# Single edits to a minibinder against a Paenibacillus DUF1934 protein

The target is a DUF1934 domain-containing protein from Paenibacillus, and the sequence used here may cover just one domain of it.

Target sequence: MSNDHTGAERVRIAIESRQDGEVTVLYADGELYRKGSSFYLLYKESASDTERPVGPGAAGVAGEDPLETSVTFKAGEHGGKLMRRGSVNSELSFVKDGRGGGYYQVSGMRFSVVTETSDWKPPVYEQDEAGRLRAWTASWSYTLYMEEERAGYFQLQIRAEAR

The site spans several β-strands and nearby loops. It includes aromatic residues (Tyr104, Phe111, Phe154), other nonpolar ones (Val88, Val106, Met109, Met146) and charged ones (Glu22, Glu45, Arg84). The binder is a helical, 85-residue minibinder that meets this surface through helix 1, helix 3 and the loop that follows.

Starting design: SASEEVERAKIVTDFMVTFLSYRKDNRPEPGELYEQSKALNAKVKKAIAEDASDEEKRELYKQAKELMTPLMVLLLTGKLLPNKQ

Modelled complex:
Amino acid sequence: MSNDHTGAERVRIAIESRQDGEVTVLYADGELYRKGSSFYLLYKESASDTERPVGPGAAGVAGEDPLETSVTFKAGEHGGKLMRRGSVNSELSFVKDGRGGGYYQVSGMRFSVVTETSDWKPPVYEQDEAGRLRAWTASWSYTLYMEEERAGYFQLQIRAEAR
Amino acid sequence: SASEEVERAKIVTDFMVTFLSYRKDNRPEPGELYEQSKALNAKVKKAIAEDASDEEKRELYKQAKELMTPLMVLLLTGKLLPNKQ
């Protein structure tokens, strides 16, 4: 069949982030790909607490939202990589029980980051009787260092469900 | 050089003012960071216009990086600046 889309699954995503007992949850729609021994989860984030400005002549730049970020999360048995593209570009590598590198980039200036990852659990892909995605989960904990200073300890859980 | 650093401070604080201005929220923390960013941006622009000392230029860049760090923690960890907690 010429209309083949077998590499992508449409998902509803819940991302729970814990830091010092404080929990936040992000909900997003996105796509999940399986490629080789890795999974790729793609979604968008927005830091905006309101829609676009309204009023005479208050038109936003077409096709660009400065608070919107495109996210790609690559996950496998031994670690993953979280890539963000938007007003700030960044990469965080997570190495199971080890150190990962990374950076963030603002207006062409790159700043280094380091992760120390613990409790990396290999992602779990659950299927229904037809072999279709039912749910996908990933979880890990890490300490973030920004330019050699400890920035915090974070615990992440992601659940993506077929939609 | 100090001149390169103060120009970088301008780029950083311009970014922070612009990015935070799109977040029209009433949350205390984002509002405070926005006001601090505007104040530092003004100091940086004044230092450039008045050709301030090398020591002041370098200090302004250090301050700009320190001010940007809390925002970057939120962005890099997926813990965005939400309306609801």

All structures and outcomes here are computed, and none is measured at the bench. Each variant makes one edit to the working design, the best so far, and is compared with it.

## L75S

Binder Leu75, on helix 3, hydrogen-bonds through its backbone to target Arg84. With serine in its place, the variant scores below the working design and is dropped.

Ser75 lies against Arg84, but the pose shifts, and the backbone hydrogen bonds from binder positions 75 and 76 both disappear. A side chain this small may fail to hold the helix in place against the target.

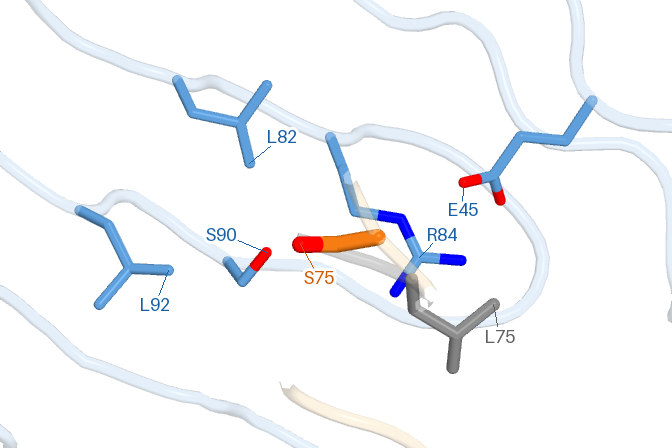
L75S near target Glu45, Leu82, Arg84, Ser90 and Leu92, with the old binder laid onto the new pose, the old side chain gray, the new one orange and target residues blue. Dashes in these pictures mark polar contacts in a single prediction; the text follows the consensus of the predictions, so the two can differ.

## F15L

Leucine replaces binder Phe15, a helix 1 residue that rests on target Ser87, Val88 and Val106. The result scores below the working design, so phenylalanine stays.

Leu15 keeps the valines but misses Ser87, and helix 3 loses contacts with target Tyr104 and Met146. Both side chains are hydrophobic, so the ring's greater reach is the likely difference.

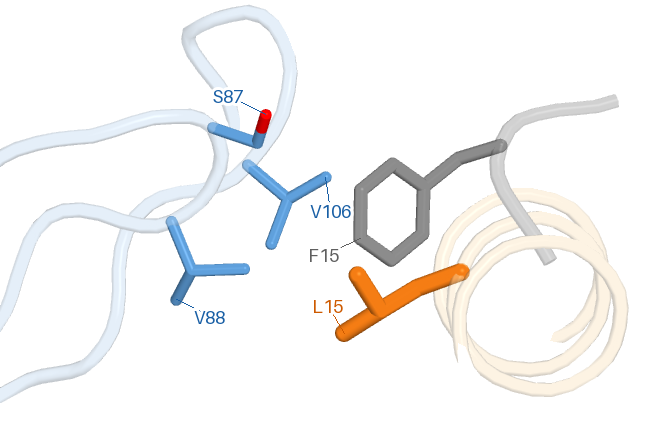
F15L beside target Ser87, Val88 and Val106.

## L80I

Binder Leu80, in the loop after helix 3, touches target Ala47. Changing it to isoleucine leaves the score about the same, and the edit is not kept.

Ile80 makes the same contact, which suggests that the branching of the side chain matters little here.

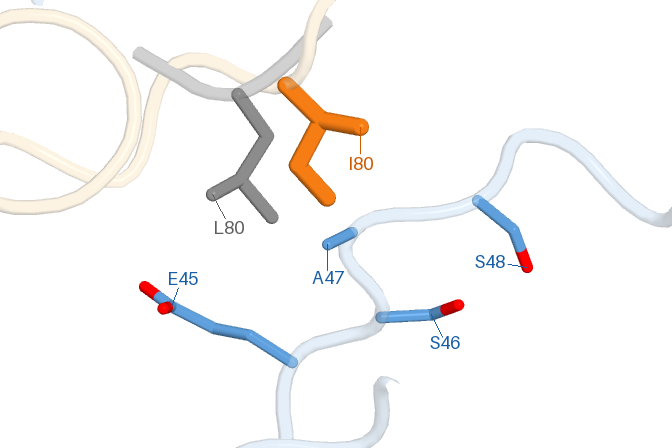
L80I alongside target Glu45, Ser46, Ala47 and Ser48.

## I11H

On helix 1, binder Ile11 leans on target Met109. The histidine variant scores level with the working design, which retains isoleucine.

His11 touches target Ser107 as well as Met109. Further away, binder Leu76 picks up target Met146, among other gains, while binder Leu75 loses its backbone hydrogen bond. These changes may offset one another.

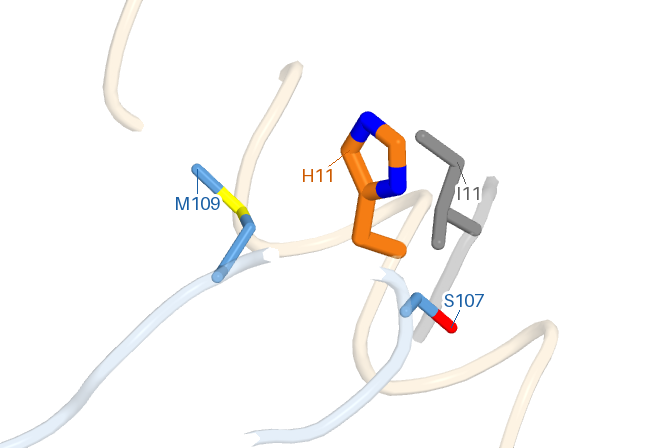
I11H with target Ser107 and Met109.

## V73F

Binder Val73, on helix 3, sits against target Phe154 and here becomes phenylalanine. This variant scores far below the working design and is discarded.

The complex cannot be modelled with confidence, so there are no reliable new contacts to read. One plausible explanation is that a bulky ring does not fit where valine lets the helix approach the target strands.

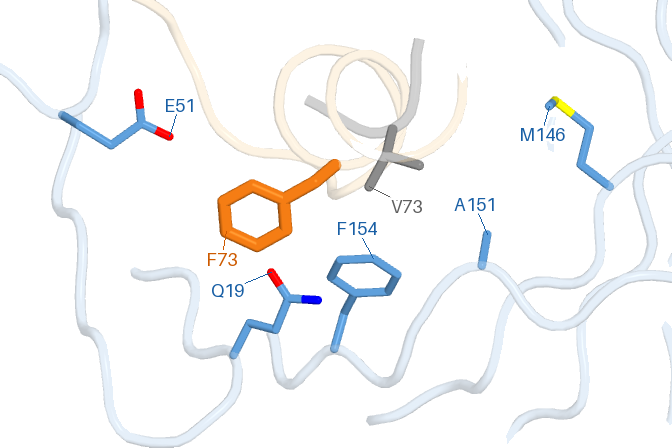
V73F with target Gln19, Glu51, Met146, Ala151 and Phe154.

## K79S

Serine replaces binder Lys79, a loop residue in contact with target Thr24. The score hardly moves, and lysine remains.

Ser79 only grazes target Ser17 and Thr24. Binder Leu81 gains contact with target Glu45, while binder Phe19 leaves target Ser87. The long, charged side chain appears dispensable in this setting.

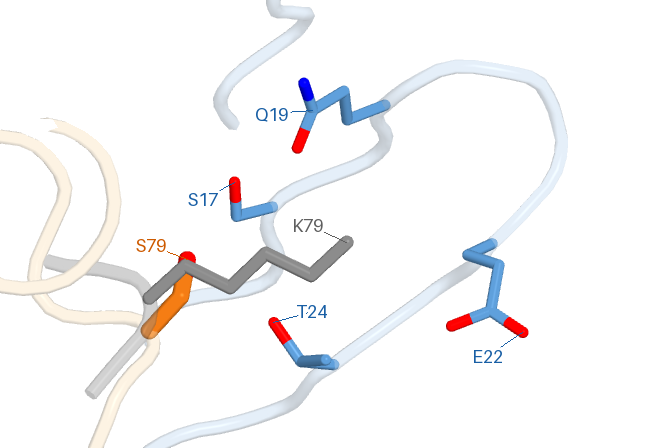
K79S near target Ser17, Gln19, Glu22 and Thr24.

## I48M

Binder Ile48 lies on helix 2 and has no lasting contact with the target. Methionine here scores about even with the working design and is not adopted.

Met48 also stays clear of the target. Exchanging one nonpolar residue for another away from the site probably leaves the binding face as it is.

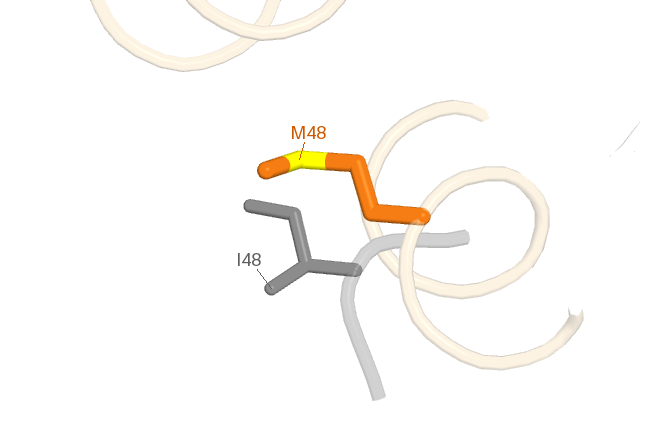
I48M, with no target residue close enough to draw.

## M68L

This edit puts leucine in place of binder Met68, which contacts target Tyr104 from helix 3. The variant scores far above the working design and takes its place.

Leu68 rests on target Phe111 instead. Binder Arg23 also settles against target Ala47, while binder Phe19 loses target Ser87. Leucine is branched and less flexible than methionine, and it may fit more snugly in this aromatic part of the site.

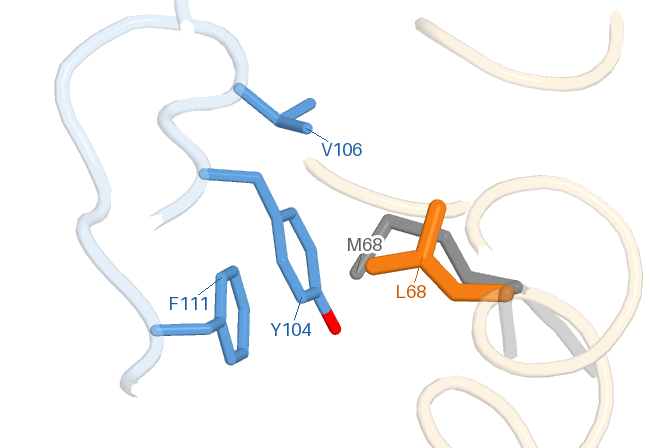
M68L among target Tyr104, Val106 and Phe111.

## M16L

Binder Met16, on helix 1, makes no consistent target contact. When it becomes leucine, the design scores far below the working design, so methionine is retained.

Leu16 does not engage the target either, yet the pose changes. Binder Arg23 loses its hydrogen bond to the backbone of target Ala47, and contacts with target Pro66 and Val88 are lost, although one with target Ala151 appears. The effect seems indirect: Met16 may help set how the binder's helices fit together.

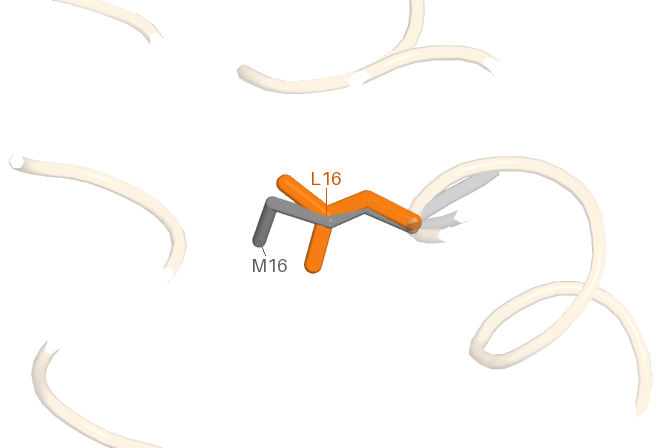
M16L, with the old binder laid onto the new pose and no target residue near enough to draw.

## L75Q

In the working design, binder Leu75 now lies against target Val88. Glutamine at this position scores above leucine, and the edit is carried forward with M68L.

Gln75 rests on target Arg84 and hydrogen-bonds to target Tyr104. The binder shifts, bringing its Phe15 and Phe19 onto target Ser87 and giving up the hydrogen bond to target Ala47. Glutamine probably suits this partly polar spot because it has the length that serine lacks, plus an amide that can pair with the tyrosine.

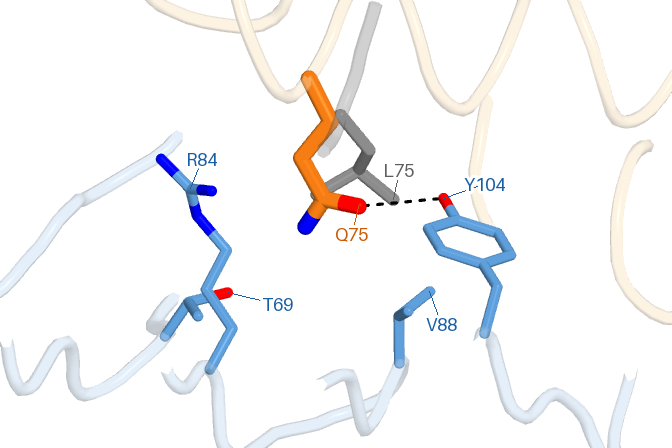
L75Q with target Thr69, Arg84, Val88 and Tyr104.

## P82N

Binder Pro82, in the terminal loop, contacts target Ala47, Ser48 and Asp49. An asparagine here scores on a par with the working design, and proline stays.

Asn82 has no stable target contact. Since losing the proline's contacts costs nothing evident, they likely contribute little.

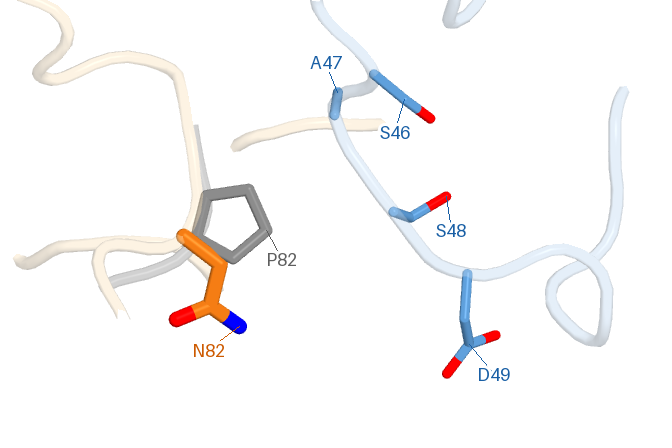
P82N beside target Ser46, Ala47, Ser48 and Asp49.

## R27N

Binder Arg27, in the loop after helix 1, just brushes target Thr24. Its replacement by asparagine makes no clear difference to the score and is not carried forward.

Asn27 falls out of regular contact. Elsewhere, the backbone of binder Thr77 gains a hydrogen bond to target Thr24, and binder Tyr61 leaves target Met109. The arginine's charge appears unnecessary.

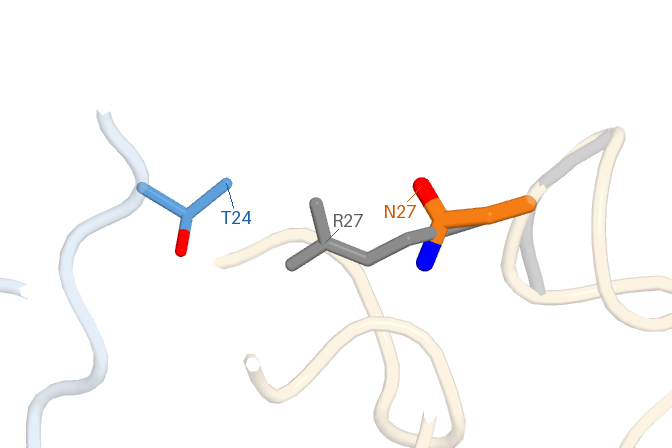
R27N near target Thr24.

## M72F

From helix 3, binder Met72 reaches target Tyr104, Val113, Leu144 and Met146. The phenylalanine variant scores far below the working design and is set aside.

Phe72 touches the same residues, but the binder moves. Its Phe15 loses target Ser87, its Val12 trades target Met109 for Phe111, and its Arg23 loses a hydrogen bond to the backbone of target Pro66. A new salt bridge from binder Arg8 to target Glu147 does not make up the difference. Flexible methionine probably conforms to this pocket, whereas a rigid ring displaces the helix.

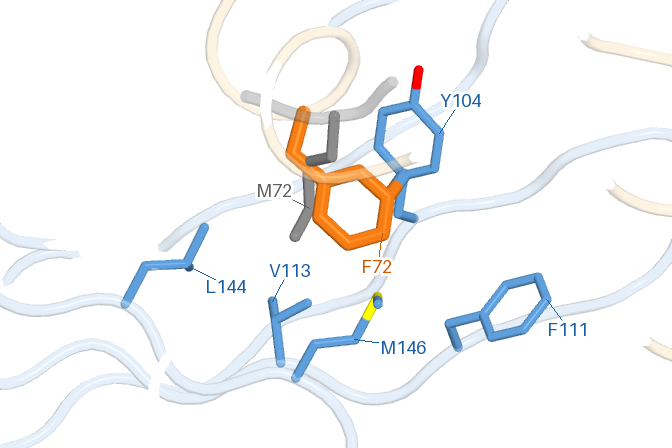
M72F among target Tyr104, Phe111, Val113, Leu144 and Met146.

## P70K

Binder Pro70 sits within helix 3 and has no persistent target contact. With lysine there, the variant scores above the working design, and the edit joins M68L/L75Q.

Lys70 makes no regular contact either, but binder Leu68 gains target Tyr104 and binder Val12 gains target Phe111, while binder Tyr61 loses target Met109. Proline lacks the backbone NH needed for helical hydrogen bonding, so replacing it may give a more regular helix that presents its neighbours better.

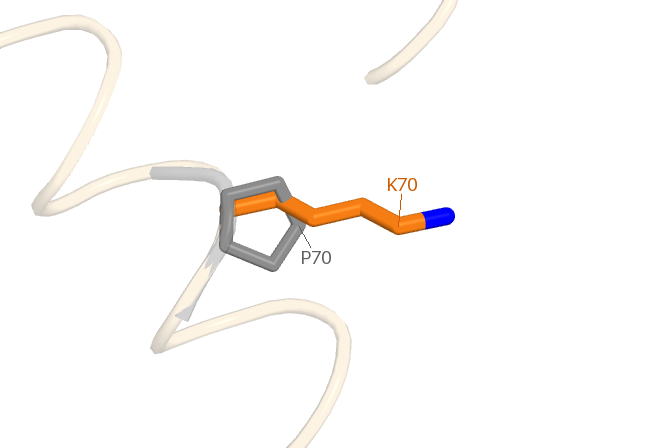
P70K, with no target residue within drawing range.

## Q75I

Isoleucine replaces binder Gln75, which lies against target Arg84 and Tyr104 and hydrogen-bonds to the tyrosine. The score falls below that of the working design, so glutamine is kept.

Ile75 touches target Arg84 and Val88, but its side chain cannot form the hydrogen bond. Binder Leu68 also loses target Tyr104, and binder Met72 exchanges target Leu144 for Val88. Together with the leucine and serine results, this suggests a preference for both reach and a polar tip.

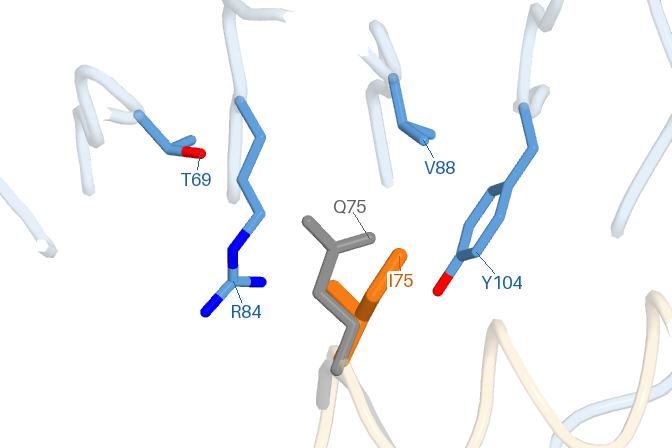
Q75I with target Thr69, Arg84, Val88 and Tyr104.

## R27Y

Binder Arg27, in glancing contact with target Thr24, becomes tyrosine. The two designs score about alike, and arginine remains.

Tyr27 likewise only skims Thr24. With charged, small polar and aromatic residues all faring similarly, this position seems peripheral.

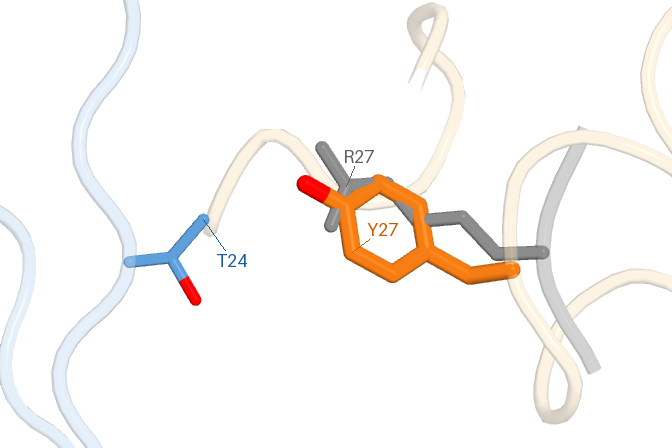
R27Y near target Thr24.

## R8K

Binder Arg8, on helix 1, lies against target Met109. Lysine scores level with it, leaving the working design unchanged.

Lys8 preserves the contact, probably because both residues offer the methionine a long hydrocarbon stem.

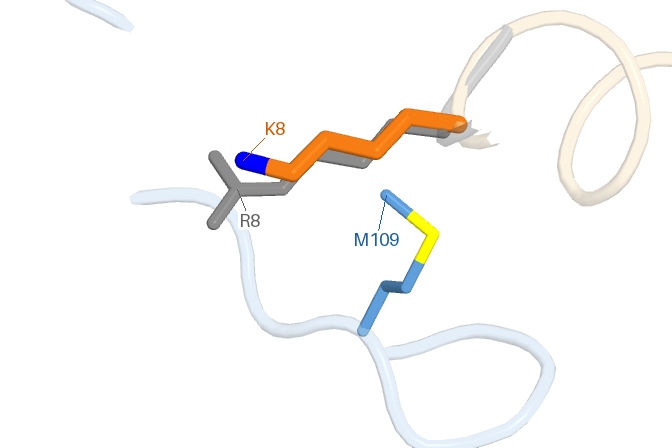
R8K beside target Met109.

## The final design: M68L/P70K/L75Q

The best design overall carries M68L/P70K/L75Q, all on helix 3. It scores far above the starting design, and its interface is predicted with confidence.

Final sequence: SASEEVERAKIVTDFMVTFLSYRKDNRPEPGELYEQSKALNAKVKKAIAEDASDEEKRELYKQAKELLTKLMVLQLTGKLLPNKQ

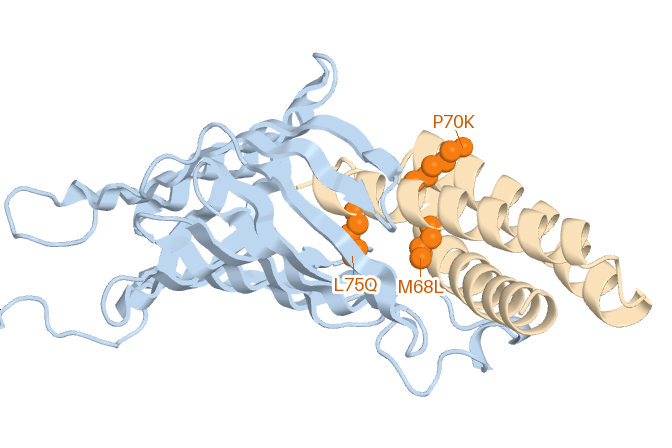
The whole final complex, with the target pale blue, the binder pale orange and the side chains that differ from the start as orange spheres.

## What this target wants from a binder

The predictions favor a helix that lays nonpolar side chains of moderate size on the target's strands. Leucine suits binder position 68, against target Tyr104, Val106, Phe111 and Met146. Flexible methionine suits position 72, against target Tyr104, Leu144 and Met146, and compact valine suits position 73, against target Ala151 and Phe154. At binder position 75, the preferred residue is glutamine, which reaches target Arg84 and hydrogen-bonds to target Tyr104.

On helix 1, the models favor phenylalanine at position 15, covering target Ser87, Val88 and Val106. Residues without direct contacts also count: methionine is preferred to leucine at binder position 16, and lysine to proline at 70, probably through their effects on the binder's shape.

The predictions argue most strongly against phenylalanine at binder positions 72 and 73 and leucine at 16. They also disfavor leucine at 15 and serine or isoleucine at 75. Binder positions 8, 11, 27, 48, 79, 80 and 82 tolerate the edits tried, with little change in predicted binding.